# Fitting a helical minibinder to an MmcQ/YjbR protein

The binder covers a surface of loops and strands where proline, phenylalanine and methionine side chains lie among polar groups and several lysines. This surface belongs to a predicted DNA-binding protein of the MmcQ/YjbR family from Nonlabens.

Target sequence, possibly one domain of the protein: MEVDQLQNYCLNKKGTTEEMPFDNETLVFKVMGKMFMLLGLGRWERGEQAINVKCDPQTAIELREQFDGVVVGAFHMSKKHWNTIRVNQSMPDVEVFTWIDHSYELVVSGMTKKLQAELKLLD

The 94-residue starting binder, which meets it through helices 1 and 3: SEEEREIRAFVEFAEAIIQKHKDKLKRLEDAYKENGDDAVIRRGLENLKRKLKEAEEKAEKYRENPNEDDIDDLLDAIMRLSSALQKLIEKINQ

Structure prediction before any mutation:
């Protein structure tokens, strides 16, 4: 799994934009202005191949137990809501993409109905 | 404790980012004063000052009363400030 695959996967989701709001080497993917995935390009180049994704709090705990050392509470984000997933490890690529989907869907479900309707009209 | 160190590290991280955006806003204000008066740009600068104040207030709230649920609110405020800054910079450069 490579950075370009992750980047393209996120950008193909409706209403997704990317930005570097915190530093010059972390990509943040947003839907309707709310972040759903972070990708540390600088850390990736240094061998830390990981993403941060939003997750249901109970599911986040279960994932950390199931994938010990691969899924951890995100640093500098709410650990209740955010996991770091180390990719190219024990979690299959198809499952990593599933957790990106989960994050996107959680963020969208937390929006007002007006914003959700606006998102459906985009293409 | 480890929890106290993580709280301090996060606050310092957030405050450093807010300061970086504050410095960008200052440079935009100075450039605006030198290059004329545009009501859209002036309103954009006023909007940025409100977003900056919101981010600063949320960072101060977190420093005084650390709460896990407030982390995402602070990060969201920083992102809104960053996005508004980028949009205004693009408008000025048109």
């Amino acid at each position: 799994m490579e950075v370009d695959q992750l980047q393209n996967y996120c950008l193909n989701k409706k209403g997704t934009t990317e930005e570097m709001p915190f530093d010059n080497e972390t990509l943040v993917f947003k839907v309707m202005g709310k972040m759903f995935m972070l990708l540390g390009l600088g850390r990736w180049e240094r061998g830390e191949q990981a993403i941060n994704v939003k997750c249901d709090p109970q599911t986040a705990i279960e994932l950390r137990e199931q994938f010990d050392g691969v899924v951890v509470g995100a640093f500098h984000m709410s650990k209740k809501h955010w996991n770091t997933i180390r990719v190219n490890q024990s979690m299959p690529d198809v499952e990593v993409f599933t957790w990106i989907d989960h994050s996107y869907e959680l963020v969208v479900s937390g929006m007002t109905k007006k914003l959700q309707a606006e998102l459906k009209l985009l293409d | 404790s480890e929890e106290e160190r993580e709280i301090r590290a996060f606050v310092e991280f957030a405050e450093a980012i807010i300061q970086k955006h504050k410095d960008k806003l200052k440079r935009l204000e100075d450039a605006y004063k030198e290059n004329g008066d545009d009501a859209v740009i002036r309103r954009g600068l006023e909007n940025l000052k409100r977003k900056l104040k919101e981010a600063e207030e949320k960072a101060e709230k977190y420093r005084e009363n650390p709460n896990e649920d407030d982390i995402d609110d602070l990060l969201d405020a920083i992102m809104r400030l960053s996005s508004a800054l980028q949009k205004l910079i693009e408008k000025i450069n048109q």

All structures and binding outcomes here are predictions, with no measurements behind them. Each design is compared with the parent sequence, the best one so far. Residues belong to the binder unless marked as the target's.

## Helix 3 and the target's loops

In helix 3, Ile78 rests on target Phe22, and Ser82 on target Pro21. What do p.Ile78Lys and p.Ser82Val do together?

The design is far less likely to bind, by the model, and has no reliable placement. Putting a charge beside an aromatic ring may be costly, though valine could also contribute.

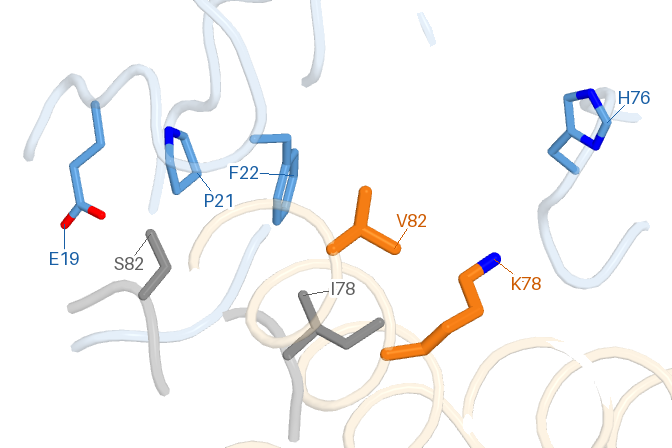
Mutations p.Ile78Lys and p.Ser82Val, with old side chains gray, new ones orange, and target residues, including Pro21 and Phe22, blue. Only one of the repeated predictions is pictured each time, with dashes for its possible hydrogen bonds; the text follows the consensus of the predictions, so the two can differ.

Ile71 touches target Met77, while Asp72 hydrogen-bonds to the target's Ser78 backbone and Trp82. How do p.Ile71Gln and p.Asp72Asn fare?

The modelled interaction gets much weaker. Gln71 bonds to the backbone of target His76, but Asn72 only grazes target Ser78. The amides seem poor substitutes for a nonpolar contact and a charged hydrogen-bond acceptor.

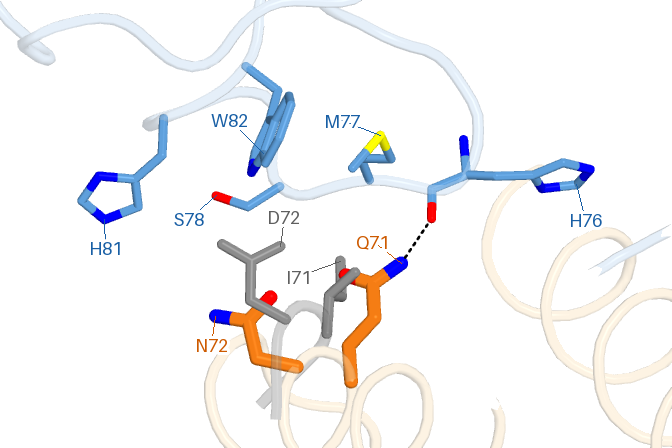
Mutations p.Ile71Gln and p.Asp72Asn beside target Met77, Ser78 and Trp82.

Glu68 hydrogen-bonds to target Ser78 and the backbone of target Lys79 and Lys80. What follows from p.Glu68Lys?

It is computed to be highly unfavorable, leaving the binding mode uncertain. Lysine cannot accept hydrogen bonds as glutamate does, and the target's lysines probably repel it.

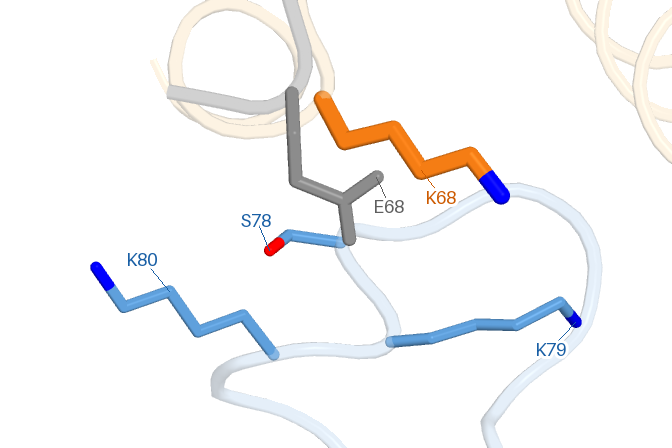
Mutation p.Glu68Lys beside target Ser78, Lys79 and Lys80.

Leu75 lies against target Phe22, Met35 and Met77. What does p.Leu75Met change?

Predicted binding is about the same, and leucine stays. Met75 touches target Phe22 and Met77 but not Met35, suggesting that a flexible nonpolar chain can do much the same job.

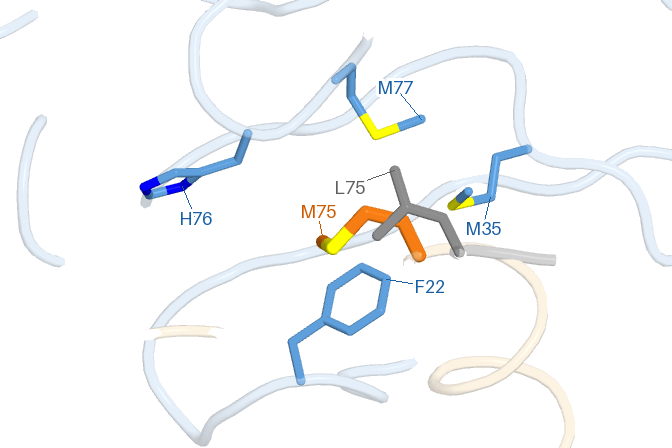
Mutation p.Leu75Met among target Phe22, Met35 and Met77.

## Across both helices

Ala9, in helix 1, skims target His76. What if p.Ala9Ile joins p.Glu68Val, at the loop-binding glutamate, and p.Leu75Ile, on the nonpolar patch?

This is a far poorer predicted binder, with no dependable complex. Losing the Glu68 carboxylate is one plausible cause among the three changes.

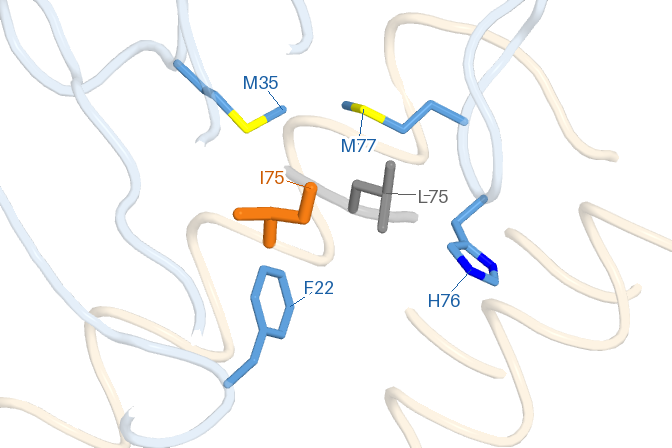
Mutation p.Leu75Ile near target Phe22, Met35 and Met77.

Phe13 contacts target His76, and Asp76 forms a salt bridge with target Lys34, which also lies near Arg80. What comes of p.Phe13Leu, p.Asp76Asn and p.Arg80Ser?

The modelled interaction gets weaker. Leu13 hardly reaches target His76, Asn76 only brushes target Met35, and Ser80 makes no lasting contact. The lost packing and salt bridge apparently outweigh any relief from arginine's repulsion.

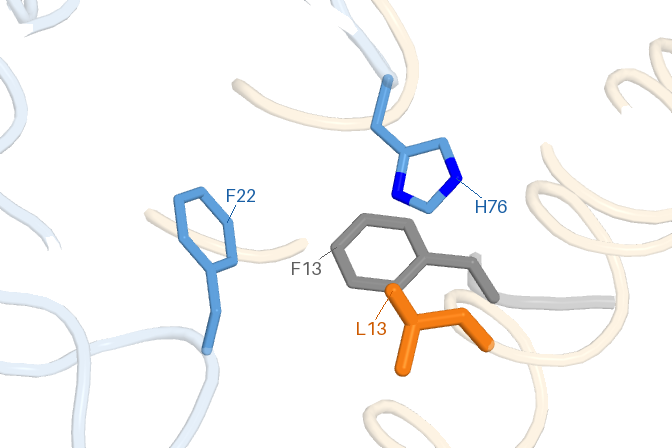
Mutation p.Phe13Leu beside target Phe22 and His76.

Glu6 lightly touches target Lys79. How does p.Glu6Asp fare with p.Glu68Lys, facing the same loop, and p.Leu75Tyr, facing the nonpolar patch?

By the model, binding is far less likely, and no clear arrangement emerges. The earlier result for p.Glu68Lys could account for this, so the other mutations cannot be judged.

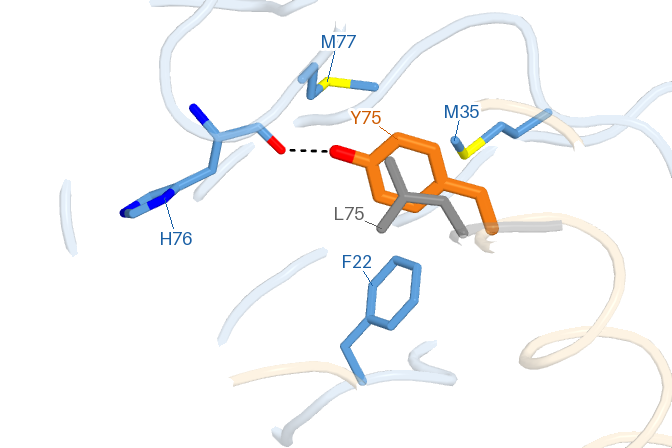
Mutation p.Leu75Tyr among target Phe22, Met35 and Met77.

Asp76 pairs with target Lys34, and Met79 spans target Pro21, Phe22, Lys30 and Met35. What happens with p.Asp76Glu and p.Met79Ala?

The design is a better predicted binder and becomes the parent sequence. Glu76 lies along target Lys34 and Met35, bonding to the latter's backbone. Ala79 touches target Pro21, and its backbone bonds to target Lys30. Glutamate's reach may help, as may a closer approach allowed by alanine.

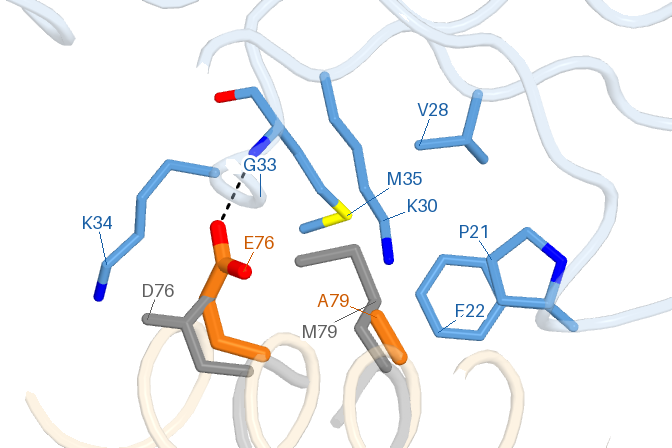
Mutations p.Asp76Glu and p.Met79Ala near target Pro21, Lys30, Lys34 and Met35.

Ile71 now contacts target Met77 and Ser78, while Asp72 bonds to target Ser78 and Trp82. What about p.Ile71Trp with p.Asp72Leu?

The pair is computed to be strongly unfavorable, and its contacts are uncertain. Leucine cannot make aspartate's hydrogen bonds, and tryptophan may crowd the loop.

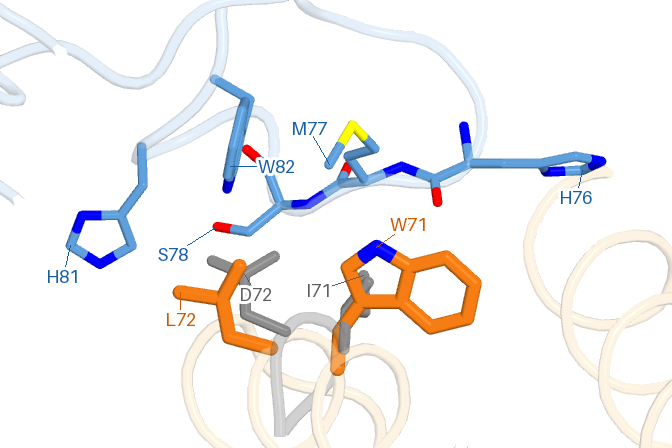
Mutations p.Ile71Trp and p.Asp72Leu, overlaid on the parent's pose, near target Met77, Ser78 and Trp82.

Leu75 and Ile78 share target Phe22, with Leu75 also reaching target Met77. How do p.Leu75His and p.Ile78Leu compare?

The modelled interaction gets far weaker, with no settled placement. Polar histidine probably suits this patch badly, although altered branching at position 78 could matter too.

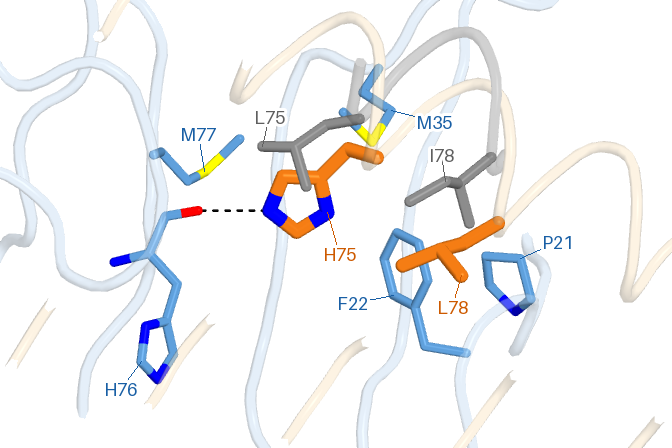
Mutations p.Leu75His and p.Ile78Leu around target Phe22 and Met77.

Ile17 touches target Phe22, Arg80 sits near target Lys34, and Ser82 meets target Pro21. What results from p.Ile17Tyr, p.Arg80Met and p.Ser82Ile?

The design is a much poorer predicted binder and cannot be placed reliably. Added bulk at position 17 or 82 might obstruct the target's proline-phenylalanine loop.

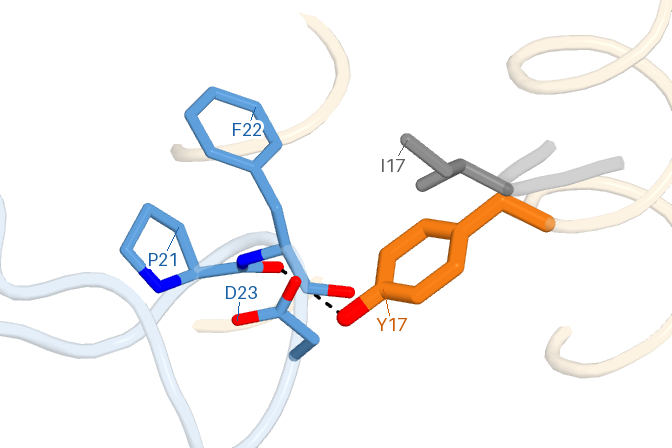
Mutation p.Ile17Tyr beside target Pro21, Phe22 and Asp23.

## Helix 1 beside target His76 and Lys79

Phe10 leans on target His76. What is the effect of p.Phe10Ala?

Predicted binding is essentially unchanged, and the parent sequence stays. Ala10 scarcely meets target His76, while Asp69 gains a hydrogen bond to target His81. The binder's ring appears dispensable.

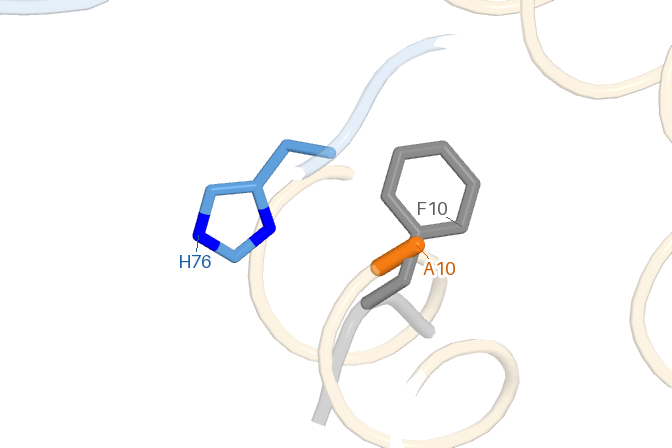
Mutation p.Phe10Ala beside target His76.

In this parent sequence, Glu6 forms a salt bridge with target Lys79. What does p.Glu6Lys do?

The design is much less likely to bind, by the model. Lys6 finds no stable partner, and Phe13 loses contact with target His76. Reversing the charge probably turns attraction into repulsion.

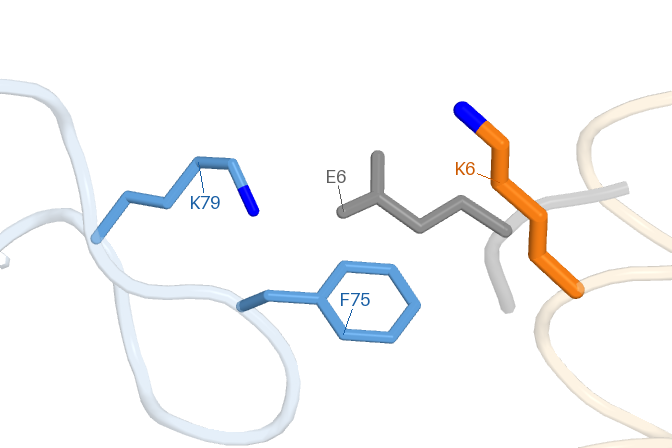
Mutation p.Glu6Lys near target Phe75 and Lys79.

## The nonpolar patch and its polar borders

Leu75 sits against target Phe22 and Met77. How does p.Leu75Ile fare alone?

It is computed to be unfavorable. Ile75 keeps target Phe22 but trades target Met77 for Met35. Leucine and methionine both reach target Met77, so branching next to the backbone may be the wrong shape here.

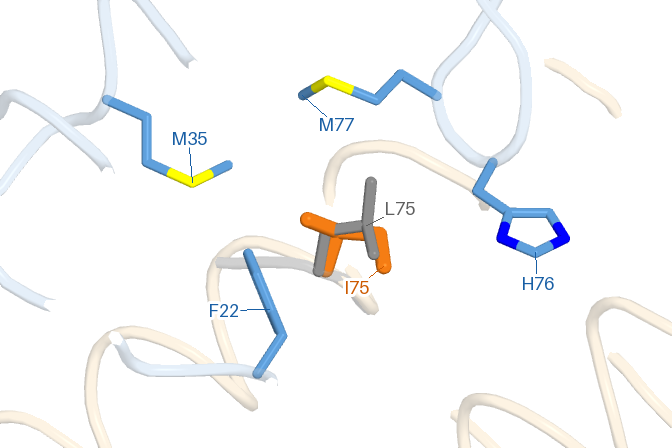
Mutation p.Leu75Ile among target Phe22, Met35 and Met77.

Phe10 contacts target His76, Ala79 meets target Pro21 and Lys30, and Ser83 bonds to target Glu19. What do p.Phe10Ala, p.Ala79Val and p.Ser83Asp bring?

The modelled interaction gets stronger, and all three enter the parent sequence. Ala10 touches target His76, and Val79 covers target Pro21, Phe22, Lys30 and Met35. Asp83 forms a salt bridge with target Lys30, despite the like charge of target Glu19 nearby. Since p.Phe10Ala alone is neutral, the gain probably comes from valine's packing, the new ion pair, or both.

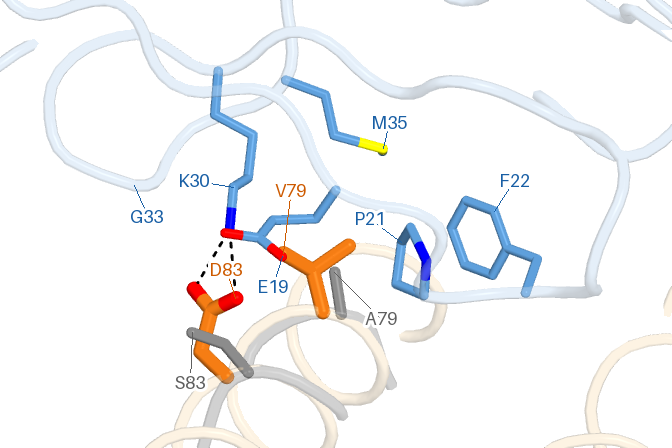
Mutations p.Ala79Val and p.Ser83Asp near target Glu19, Pro21, Phe22 and Lys30.

Asp72 bonds to target Trp82 and to both backbone and side chain of target Ser78. What follows from p.Asp72Tyr?

The result is a far poorer predicted binder. Tyr72 rests on target Met35 and Trp82, but aspartate's bonds vanish, as do bonds from Glu68 and Asp69 to the same loop. As the asparagine and leucine designs also suggest, this site seems to need a small carboxylate.

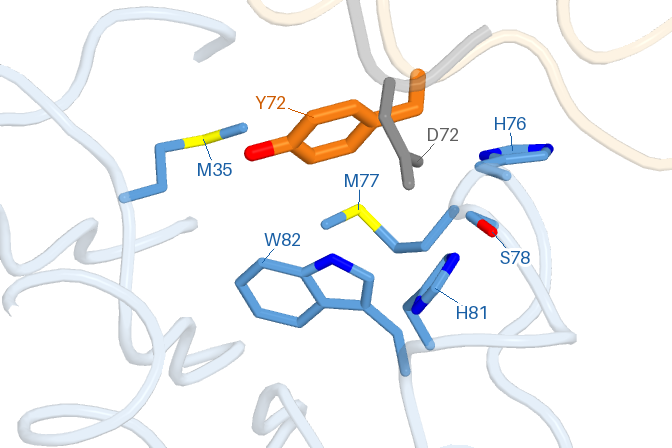
Mutation p.Asp72Tyr beside target Met35, Ser78 and Trp82.

Ile17 reaches target Phe22 from helix 1. What happens with p.Ile17Ala?

The design is more likely to bind, by the model, and becomes the parent sequence. Ala17 still touches target Phe22, now joined by Phe13. Lys20 bonds to the backbone of target Met20, and Ser82 to target Glu19. A smaller side chain may let the loop settle closer.

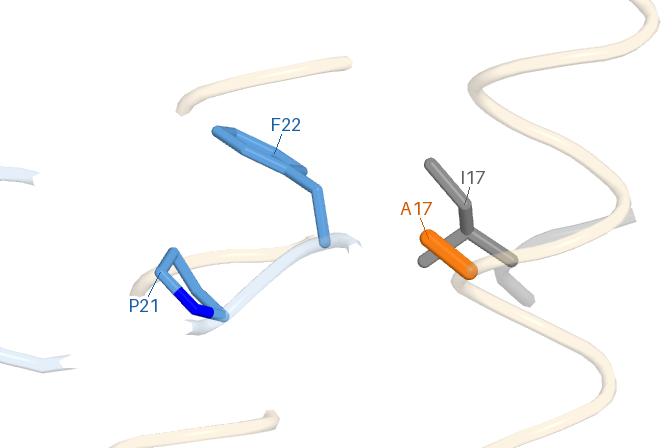
Mutation p.Ile17Ala beside target Pro21 and Phe22.

Glu76 bonds to the backbone of target Met35, and Val79 contacts target Pro21, Phe22 and Met35. What if p.Glu76Asp and p.Val79Met restore the starting residues?

The modelled interaction gets weaker. Met79 keeps valine's partners and adds target Lys30, but Asp76 only grazes target Lys34. The shorter acid's loss of the backbone bond is a plausible cause, though methionine's bulk cannot be excluded.

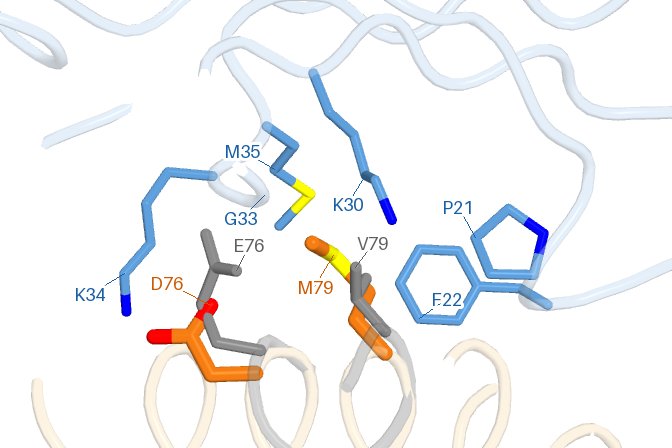
Mutations p.Glu76Asp and p.Val79Met near target Pro21, Lys30, Lys34 and Met35.

Glu68 touches target Ser78 and bonds to the backbone of target Lys79, while Ile78 meets target Phe22. How do p.Glu68Phe and p.Ile78Pro fare?

They are computed to be very unfavorable. Phe68 merely brushes target Ser78, Pro78 still touches target Phe22, and Ile71 loses target Met77. Both the missing carboxylate and proline's tendency to disrupt helices may contribute.

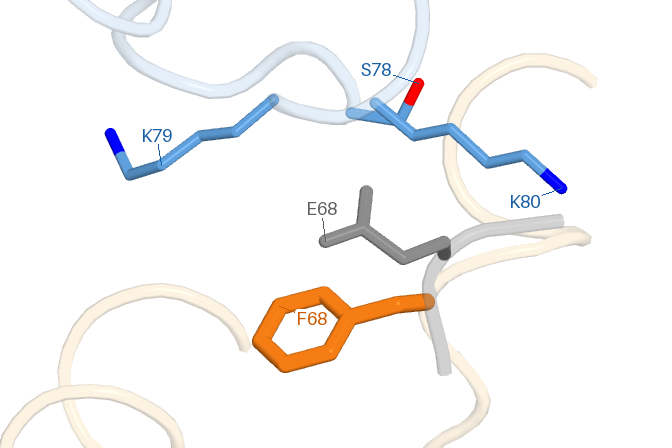
Mutation p.Glu68Phe beside target Ser78, Lys79 and Lys80.

## The whole interface

The best design carries p.Phe10Ala, p.Ile17Ala, p.Asp76Glu, p.Met79Val and p.Ser83Asp. It is a far better predicted binder than the start, with a confidently modelled interface.

Its sequence: SEEEREIRAAVEFAEAAIQKHKDKLKRLEDAYKENGDDAVIRRGLENLKRKLKEAEEKAEKYRENPNEDDIDDLLEAIVRLSDALQKLIEKINQ

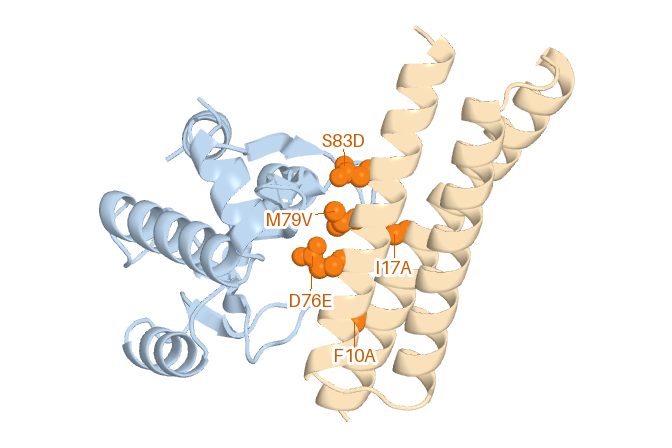
The final complex, with the target pale blue, the binder pale orange, and side chains that differ from the start as orange spheres.

The predictions favor acidic side chains facing the target's loop around Ser78 and Lys79. Glu6, Glu68 and Asp72 have the clearest support, since a single mutation at each sharply weakens modelled binding. Glu76 against target Met35 and Asp83 against target Lys30 are favored too, though only tested alongside other changes.

On the nonpolar patch of target Pro21, Phe22, Met35 and Met77, the predictions favor leucine or methionine at binder position 75 and a small alanine at 17, while alanine suffices at 10. Combined mutations also support Val79 and keeping Phe13, Ile71, Ile78 and Ser82. The predictions argue against lysine at 6 or 68, tyrosine at 72 and isoleucine at 75, and, less directly, against polar or oversized replacements on the nonpolar patch.